# Reshaping a Helical Minibinder Against an ADF-H Domain

## The two sequences

The target was an ADF-H domain-containing protein from Plakobranchidae, possibly one domain of a longer chain. ADF-H domains are best known for binding actin.

Target sequence: MASGVKVVDDVKLAFSNVSINSSSKKKEKLKYGIFKFSEDATQIVVDSTGKKGESENWEYDKLVQNLPANDVRYVAYDFEFLKMDGTPNSKVILVSWCPETSPIKKKMLAASSFNSLKTALGNPDKYLEGDCLSEVDTKAVLDKLQAKEGCNS

The binder was a 63-residue helical minibinder.

Starting binder sequence: DEELREIMKAFFAYQRRRLLKRLRREGFSEEEIKEILKIFDEFFRRLMKNEDFIEMFRELLRA

The two are predicted to dock like this:
Amino acid sequence: MASGVKVVDDVKLAFSNVSINSSSKKKEKLKYGIFKFSEDATQIVVDSTGKKGESENWEYDKLVQNLPANDVRYVAYDFEFLKMDGTPNSKVILVSWCPETSPIKKKMLAASSFNSLKTALGNPDKYLEGDCLSEVDTKAVLDKLQAKEGCNS
Amino acid sequence: DEELREIMKAFFAYQRRRLLKRLRREGFSEEEIKEILKIFDEFFRRLMKNEDFIEMFRELLRA
């Protein structure tokens, strides 16, 4: 993939910390990481991170509602849910937030960089793309996480 | 210029995914969607050979 945009190590570390599932590393555990393009658009960098309960906006719906209306972000989130049989589970999801009103250059780079980002983060199997809240909200995530295999919308 | 063309292809693929989502949401049949996507793909193929379009795309990528 030849977009030329590099995923910095801090992004990889943040994603790894969101992915922690052991109690021995609970101090490093993050609930989310938000990533963005660097100012010169040559890199994907950390915008912010947070632990569960650390800020007012740590809950998923509030987090995505506070994403910029006219700029690109990537969100890594440790999403807790109930499986269809009612048992609790969690999955780390990767969300590409690319609202229609983003600068055209960033939309082009976001489209060309998402596969490279997925690869750099170890090819997470749960990901979404969205240009409005209804495509990335809790319902959209649950539809993805609870969908039978082979169905992708 | 190879990098430029790869960015164009990825952006086209993204726009294609958005079009597909919109058509399904609006209730088009799978047969109608297939025909619309063929037209979309042919239009993009022609744009990739149009030097004025390629230059416009290049200028949009400059900061």
């Amino acid at each position: 993939m030849a977009s030329g945009v590099k995923v910095v190590d801090d992004v990889k570390l943040a994603f790894s910390n969101v992915s922690i599932n052991s109690s021995s590393k609970k101090k490093e555990k993050l609930k989310y990481g938000i990533f963005k393009f660097s100012e010169d658009a040559t890199q994907i960098v950390v915008d912010s991170t947070g632990k569960k309960g650390e800020s007012e906006n740590w809950e998923y719906d509030k987090l995505v509602q506070n994403l910029p209306a006219n700029d690109v972000r990537y969100v890594a989130y440790d999403f807790e849910f109930l499986k269809m049989d009612g048992t609790p589970n969690s999955k780390v999801i990767l969300v590409s937030w690319c609202p229609e009103t983003s600068p055209i250059k960033k939309k082009m780079l976001a489209a060309s960089s998402f596969n490279s980002l997925k690869t750099a983060l170890g090819n997470p199997d749960k990901y979404l793309e969205g240009d409005c809240l209804s495509e990335v909200d809790t319902k959209a995530v649950l539809d993805k996480l609870q969908a039978k295999e082979g169905c992708n919308s | 210029d190879e990098e430029l063309r790869e960015i164009m292809k990825a952006f086209f693929a993204y726009q294609r995914r958005r079009l597909l989502k919109r058509l399904r949401r609006e209730g088009f049949s799978e047969e109608e969607i297939k025909e619309i996507l063929k037209i979309f793909d042919e239009f993009f193929r022609r744009l990739m050979k149009n030097e004025d379009f390629i230059e416009m795309f290049r200028e949009l990528l400059r900061a």

## The site

Both the structures and the binding outcomes were computed, read from modelled complexes and their interfaces; nothing was measured.

The binder lay against a target helix whose exposed face offered Ile104, Lys105, Lys107, Met108, Ala111 and Ser112. Nearby stood a group of acidic target residues: Glu100, Glu129, Asp131 and Glu135. Binder helix 1 covered both regions. Its Ile7, Ala10, Phe11 and Tyr14 packed against the target helix, while Arg17, Arg18, Lys21 and Arg25 reached the acidic side. Binder helix 3 added Phe57, Leu60 and Leu61, all packed on target Met108.

Each mutant was built on the incumbent, the best design so far, and replaced it only if predicted to bind better.

## 1. p.Ala63Ser

The first edit fell on the last residue of the binder, in a loop, where Ala63 made only slight contact with target Lys105. Serine added a small polar group.

The mutant was predicted to bind about as well as the incumbent, which was kept. Ser63 still only grazed Lys105, and a contact that slight probably left little to gain or lose.

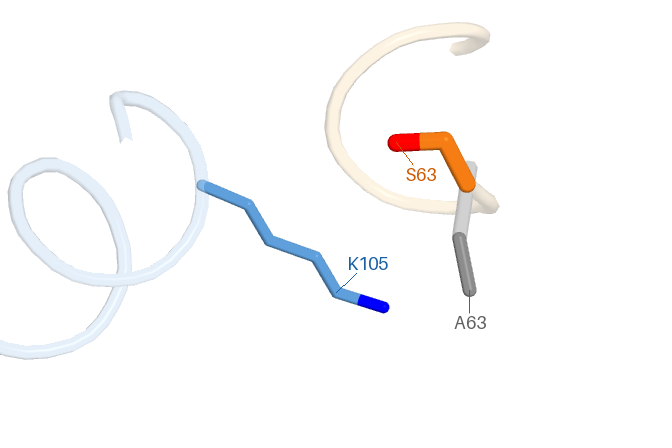
Close-up of p.Ala63Ser, with the old side chain in gray, the new one in orange and target Lys105 in blue. Each close-up shows one of several predicted models, with close polar atoms joined by dashes; only those that persist from model to model count as bonds in the text.

## 2. p.Ala63Gln

The same binder position next received a longer polar side chain. The alanine it replaced had the same marginal contact with target Lys105.

Predicted binding was again essentially unchanged, and the incumbent stayed. Gln63 came no closer to a firm contact, although binder Arg18 now also packed on target Asp131. Extra length at the chain's end seemed to find nothing to hold.

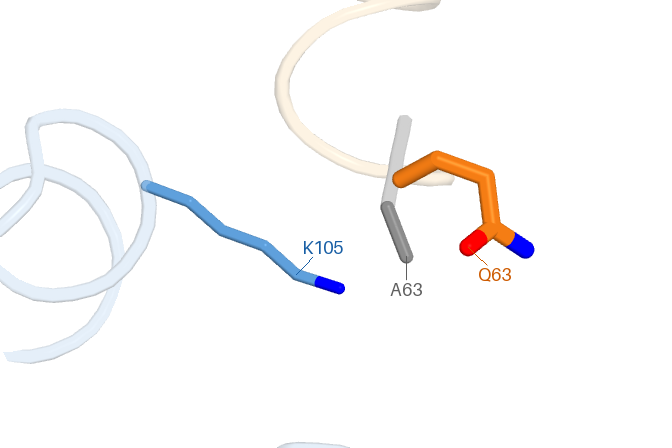
Close-up of p.Ala63Gln beside target Lys105.

## 3. p.Arg18Tyr and p.Leu61Phe

Two edits came together. Arg18, in helix 1, formed salt bridges with target Glu100 and Asp131. Leu61, in helix 3, packed on target Met108, and its backbone hydrogen-bonded to Lys105.

This mutant was predicted to bind worse, so neither edit was carried forward. The model did not place either new side chain reliably, so the contacts could not explain the result or divide the blame.

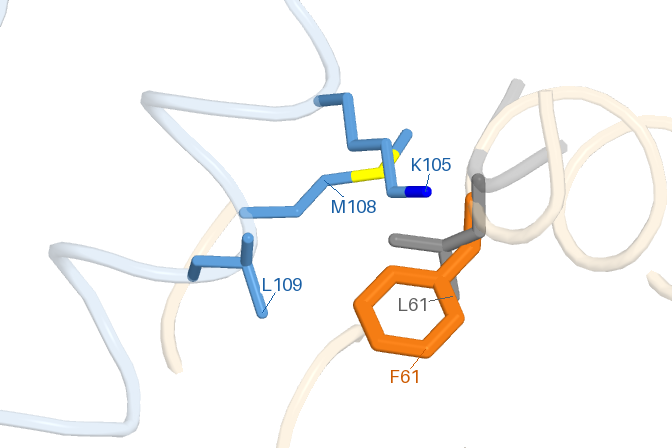
Close-up of p.Leu61Phe with target Lys105, Met108 and Leu109.

## 4. p.Gln15Glu and p.Arg18Asn

Gln15, in helix 1, had no steady contact with the target. Arg18 held its salt bridges to target Glu100 and Asp131. The edits made one residue acidic and the other neutral.

The pair was predicted to bind more weakly, and the incumbent stood. The new side chains were again too uncertainly placed to interpret. Together the edits made the binder more negative, which may have suited the acidic target residues poorly, but neither edit was tested alone here.

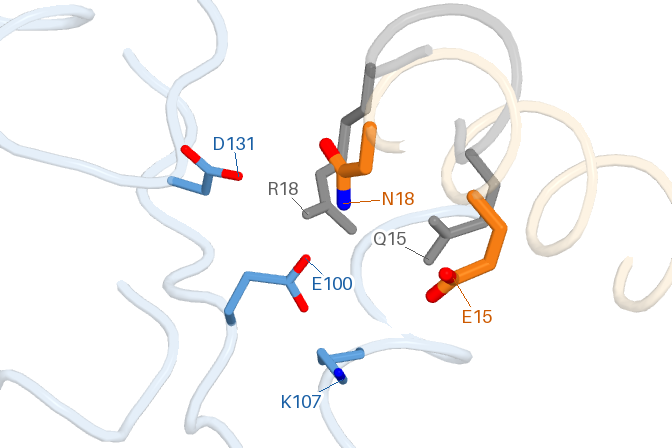
Close-up of p.Arg18Asn and p.Gln15Glu with target Glu100, Lys107 and Asp131.

## 5. p.Ile7Val and p.Arg18Gly

Ile7, near the start of helix 1, packed on target Ser112. Arg18 again supplied the salt bridges to Glu100 and Asp131. Valine trimmed the first side chain, and glycine removed the second altogether.

Predicted binding became worse, and both edits were dropped. No dependable contacts could be read for Val7 or Gly18. Both edits took away side-chain bulk, which may have left the binder less to hold with, but their shares could not be separated.

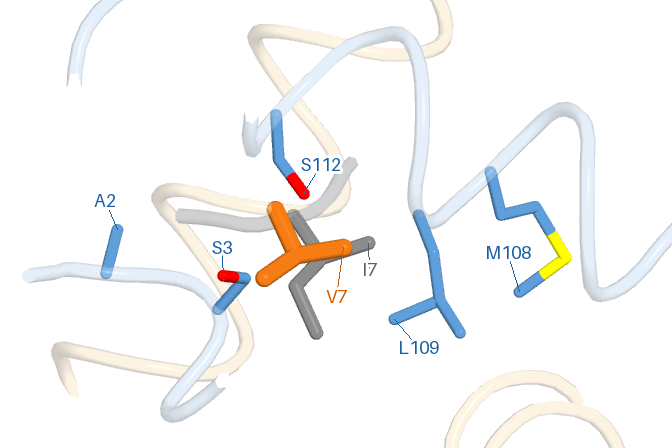
Close-up of p.Ile7Val with target Ala2, Ser3, Met108, Leu109 and Ser112.

## 6. p.Leu60Ile

Leu60, in helix 3, packed on target Met108. Isoleucine has the same number of atoms and a similar greasiness, but branches closer to the backbone.

The mutant was predicted to bind more tightly and became the new incumbent, carrying Ile60 forward. Ile60 packed on target Ile104 and Lys105 instead of Met108. With size and polarity nearly constant, side-chain shape was the likely cause.

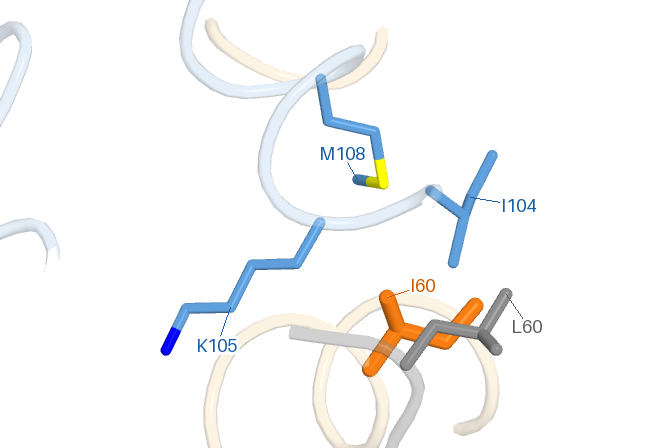
Close-up of p.Leu60Ile with target Ile104, Lys105 and Met108.

## 7. p.Ala13Gly and p.Arg18Asn

Ala13, in helix 1, had no steady target contact. Arg18 formed salt bridges with target Glu100 and Asp131 and also packed on Asp131.

The double mutant was predicted to bind worse, and the incumbent was retained. Asn18 made only faint contact with the two acids, while binder Ala10 gained packing on target Ala111. Glycine is a poor helix former, so p.Ala13Gly may have loosened helix 1, but the pairing left its share unknown.

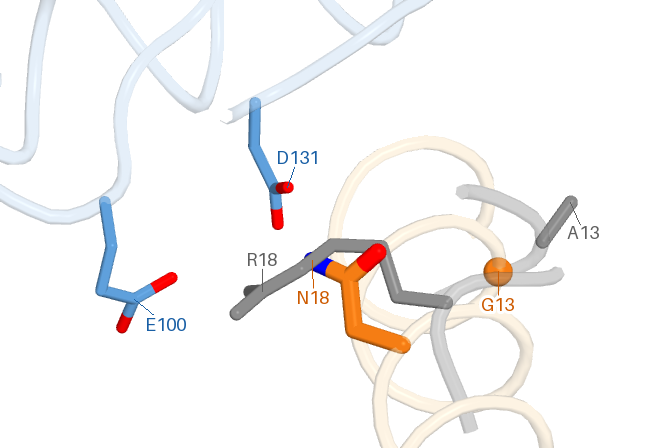
Close-up of p.Arg18Asn and p.Ala13Gly with target Glu100 and Asp131.

## 8. p.Phe57Trp

Phe57, in helix 3, packed on target Met108. Tryptophan kept the aromatic character and enlarged the ring system.

This edit was predicted to bind more weakly and was not kept. Trp57 still packed on Met108 and added Ile104, so the listed contacts did not explain the loss. The larger side chain may simply have fitted less well.

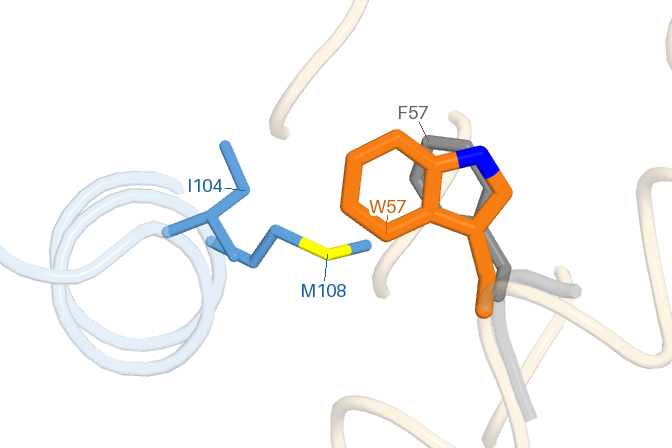
Close-up of p.Phe57Trp with target Ile104 and Met108.

## 9. p.Glu6Arg, p.Lys21Arg and p.Ala63Ser

Three edits were combined. Glu6, in helix 1, had no steady target contact. Lys21, in the same helix, hydrogen-bonded through its side chain to the backbone of target Glu129. Ala63 still only brushed Lys105.

The mutant was predicted to bind better, and all three edits entered the new incumbent. Arg6 hydrogen-bonded to the backbone of target Ser112, while Arg21 formed salt bridges with Glu129 and Glu135 and packed on the latter. Ser63 changed nothing visible. Positive charge facing target acids probably helped at position 21, though the edits were not separated.

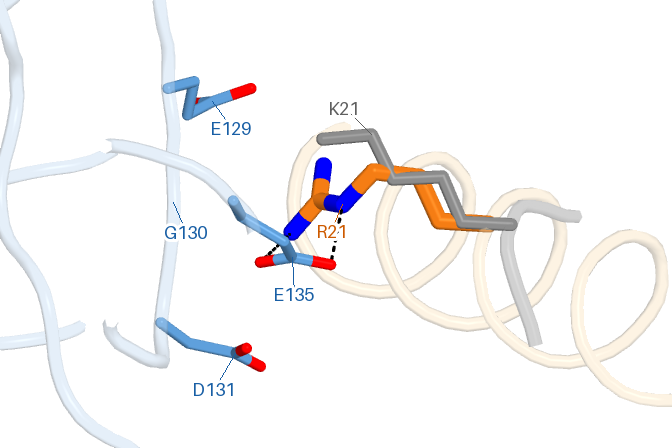
Close-up of p.Lys21Arg with target Glu129, Gly130, Asp131 and Glu135.

## 10. p.Ala10Phe

Ala10, in helix 1, packed on target Ser112. Phenylalanine put a large aromatic ring where there had been a single methyl group.

Predicted binding was worse, and Ala10 remained. Phe10 still packed on Ser112, but binder Arg6 lost its hydrogen bond to that residue's backbone, and binder Leu61 lost its packing on target Leu109. The ring was probably too bulky for this position.

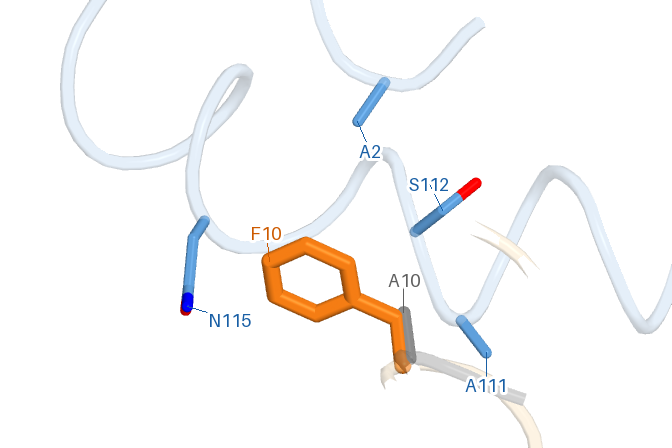
Close-up of p.Ala10Phe with target Ala2, Ala111, Ser112 and Asn115.

## 11. p.Leu61Lys

Leu61, in helix 3, packed on target Met108 and Leu109, with its backbone hydrogen-bonded to Lys105. The edit exchanged a greasy side chain for a charged one.

The mutant was predicted to bind more weakly, leaving the incumbent in place. Lys61 made only slight contact with Met108, and the backbone hydrogen bond was gone. Binder Arg22 gained a salt bridge with target Glu100, but Arg6 lost its hydrogen bond and Arg21 its bridge to Glu129. A charged group was likely a poor partner for Met108 and Leu109.

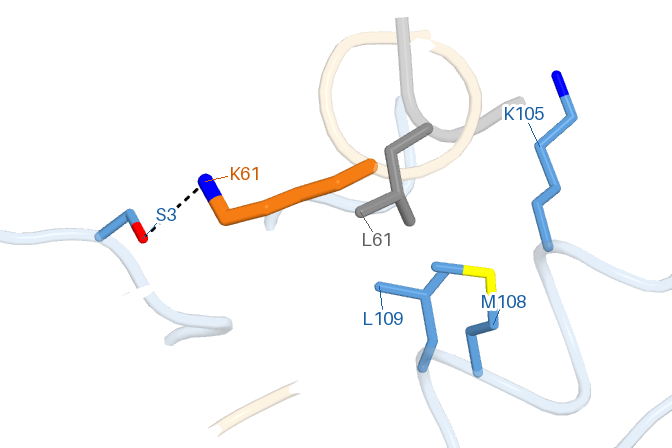
Close-up of p.Leu61Lys with target Ser3, Lys105, Met108 and Leu109.

## 12. p.Glu3Ile and p.Leu61Val

Glu3, near the start of helix 1, packed on target Ser3. Leu61 kept its packing on Met108 and Leu109 and its backbone hydrogen bond to Lys105.

Together these edits were predicted to bind worse, and neither was adopted. Ile3 still packed on target Ser3. Val61 kept the backbone hydrogen bond but lost its packing on both greasy residues, perhaps because valine is shorter. The hydrogen bond of Arg6 and the bridge from Arg21 to Glu129 also vanished, and the two edits' effects could not be told apart.

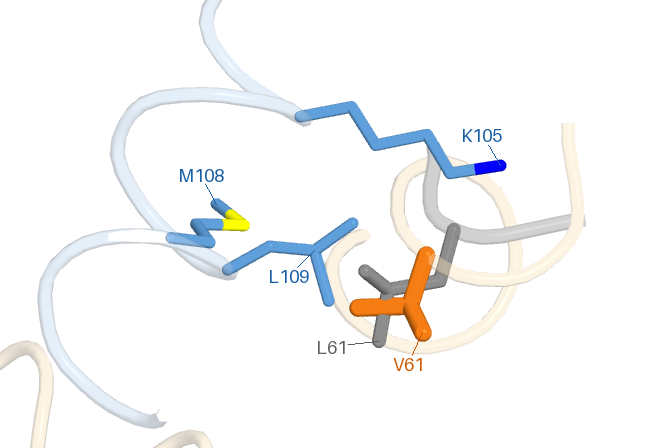
Close-up of p.Leu61Val with target Lys105, Met108 and Leu109.

## 13. p.Leu61Phe

Here phenylalanine at position 61 was tried alone. The leucine it replaced packed on target Met108 and Leu109 and hydrogen-bonded through its backbone to Lys105.

The prediction was again for weaker binding, and Leu61 stayed. Phe61 packed on Met108, Leu109 and Lys105, yet the backbone hydrogen bond disappeared, as did those same Arg6 and Arg21 contacts. Added packing evidently did not make up the difference, possibly because the larger ring disturbed the surrounding fit.

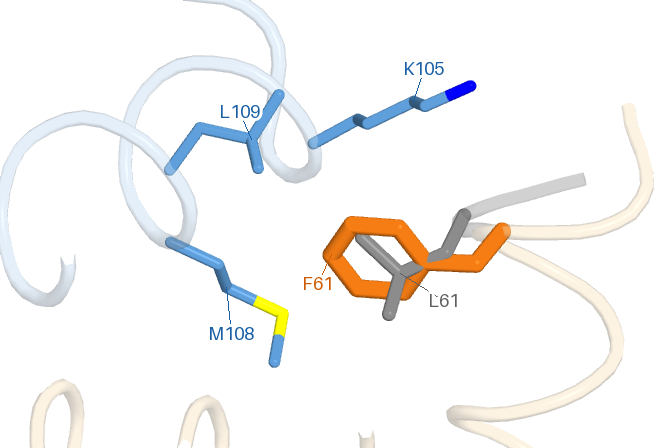
Close-up of p.Leu61Phe with target Lys105, Met108 and Leu109.

## 14. p.Arg6Asn, p.Ile7Val and p.Arg21Gln

All three edits lay in helix 1. Arg6 hydrogen-bonded to the backbone of target Ser112, Ile7 packed on Met108 and Ser112, and Arg21 bridged Glu129 and Glu135.

The mutant was predicted to bind worse, so the incumbent kept all three residues. Asn6 merely grazed target Met1, Val7 exchanged Met108 for Ser3, and Gln21 had only slight contact with Glu135. Neutral glutamine cannot form a salt bridge, a likely part of the loss, though no single edit could be blamed.

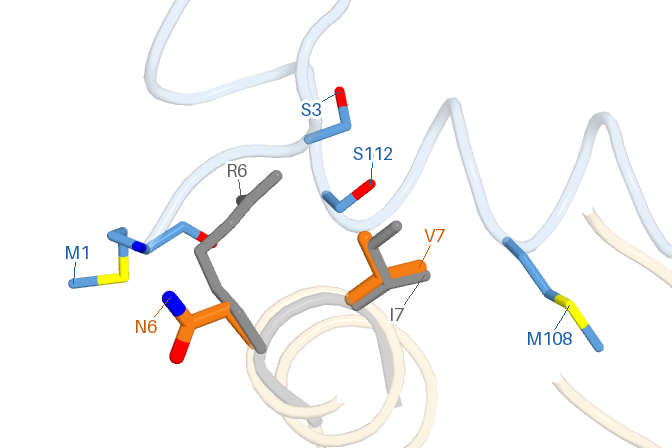
Close-up of p.Ile7Val and p.Arg6Asn with target Met1, Ser3, Met108 and Ser112.

## 15. p.Tyr14Met and p.Asn50Asp

Tyr14, in helix 1, packed on target Cys98 and Ala111, and its side chain hydrogen-bonded to the backbone of Cys98. Asn50, in a loop, had no steady target contact.

The pair was predicted to bind more tightly, and both edits were carried forward. Met14 gave up the hydrogen bond but packed on Cys98, Ala111 and Lys107; Asp50 still touched nothing steadily. Flexible, greasy methionine may have suited this surface better. One awkward feature appeared: binder Arg18 now sat close to target Lys107, which has the same charge.

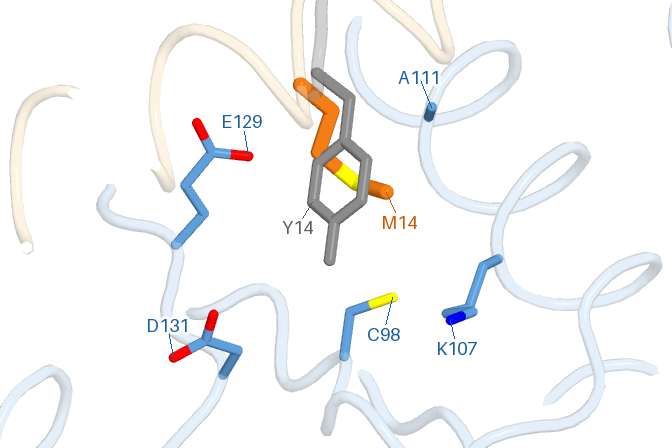
Close-up of p.Tyr14Met with target Cys98, Lys107, Ala111, Glu129 and Asp131.

## 16. p.Arg25Lys

Arg25, in helix 1, formed a salt bridge with target Glu135. Lysine preserved the positive charge on a different side chain.

Predicted binding held level, and the incumbent kept its arginine. Lys25 lost the bridge and made only slight contact with target Ser134. Binder Arg21 also engaged Glu135, which may be why the loss mattered little.

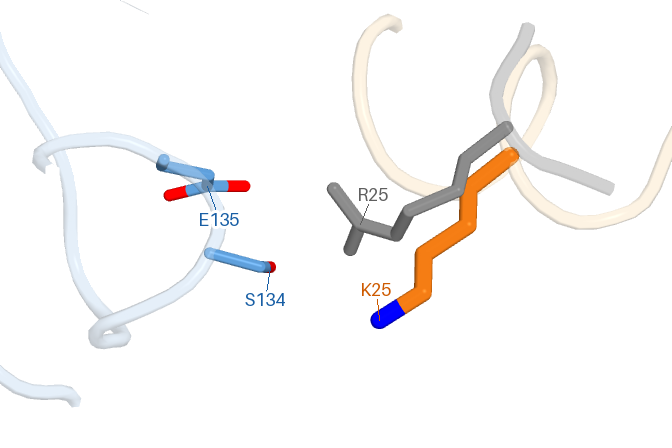
Close-up of p.Arg25Lys with target Ser134 and Glu135.

## 17. p.Arg18Asn

This edit, seen earlier only in pairs, was now made alone. Arg18 bridged target Glu100 and Asp131 and packed on Asp131, but also lay near the like-charged Lys107.

The mutant was predicted to bind better and became the incumbent. Asn18 kept its packing on Asp131 while giving up both salt bridges. Relief from the repulsion with Lys107 was a plausible reason, since that clash was first noted after Met14 and Asp50 arrived.

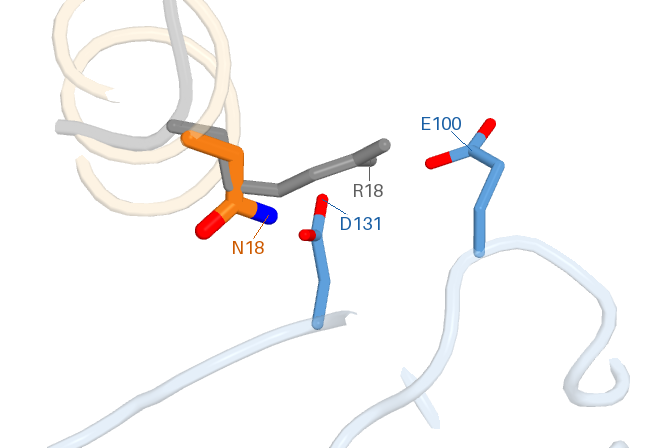
Close-up of p.Arg18Asn with target Glu100 and Asp131.

## The best design

This last mutant was the best overall, and was predicted to bind far better than the starting design. It carried p.Glu6Arg, p.Tyr14Met, p.Arg18Asn, p.Lys21Arg, p.Asn50Asp, p.Leu60Ile and p.Ala63Ser.

Final binder sequence: DEELRRIMKAFFAMQRRNLLRRLRREGFSEEEIKEILKIFDEFFRRLMKDEDFIEMFREILRS

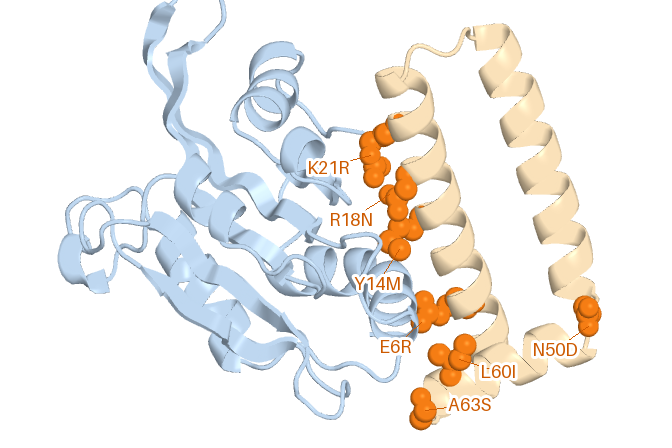
The whole final complex, with the target in pale blue, the binder in pale orange and the side chains that differ from the start as orange spheres.

## What this target wants from a binder

The predictions favored a greasy face on the binder opposite target Ile104, Met108, Leu109 and Ala111. Position 61 gave the clearest lesson: leucine was preferred to lysine and phenylalanine, each tested alone, and valine fared no better in a pair. Isoleucine was favored over leucine at 60, and phenylalanine over tryptophan at 57. Position 10 wanted to stay small. Methionine at 14 looked favorable, though it arrived with p.Asn50Asp. Ile7 remained, but valine there was never tested alone.

On the acidic side, arginine at 21 was the favored partner for target Glu129 and Glu135, and arginine at 6 suited the backbone of Ser112; both rest on combined edits. Arg17 bridged Glu129 throughout but was never varied. At 25, arginine and lysine were predicted to be nearly equivalent.

Position 18 argued against counting salt bridges alone. Asparagine did poorly in two earlier pairs but well by itself once Met14 and Asp50 were present, so an edit may deserve another test after its surroundings change. The predictions advised against oversized rings at 10, 57 and 61, charge at 61, and positive charge crowding target Lys107. Position 63 offered little either way.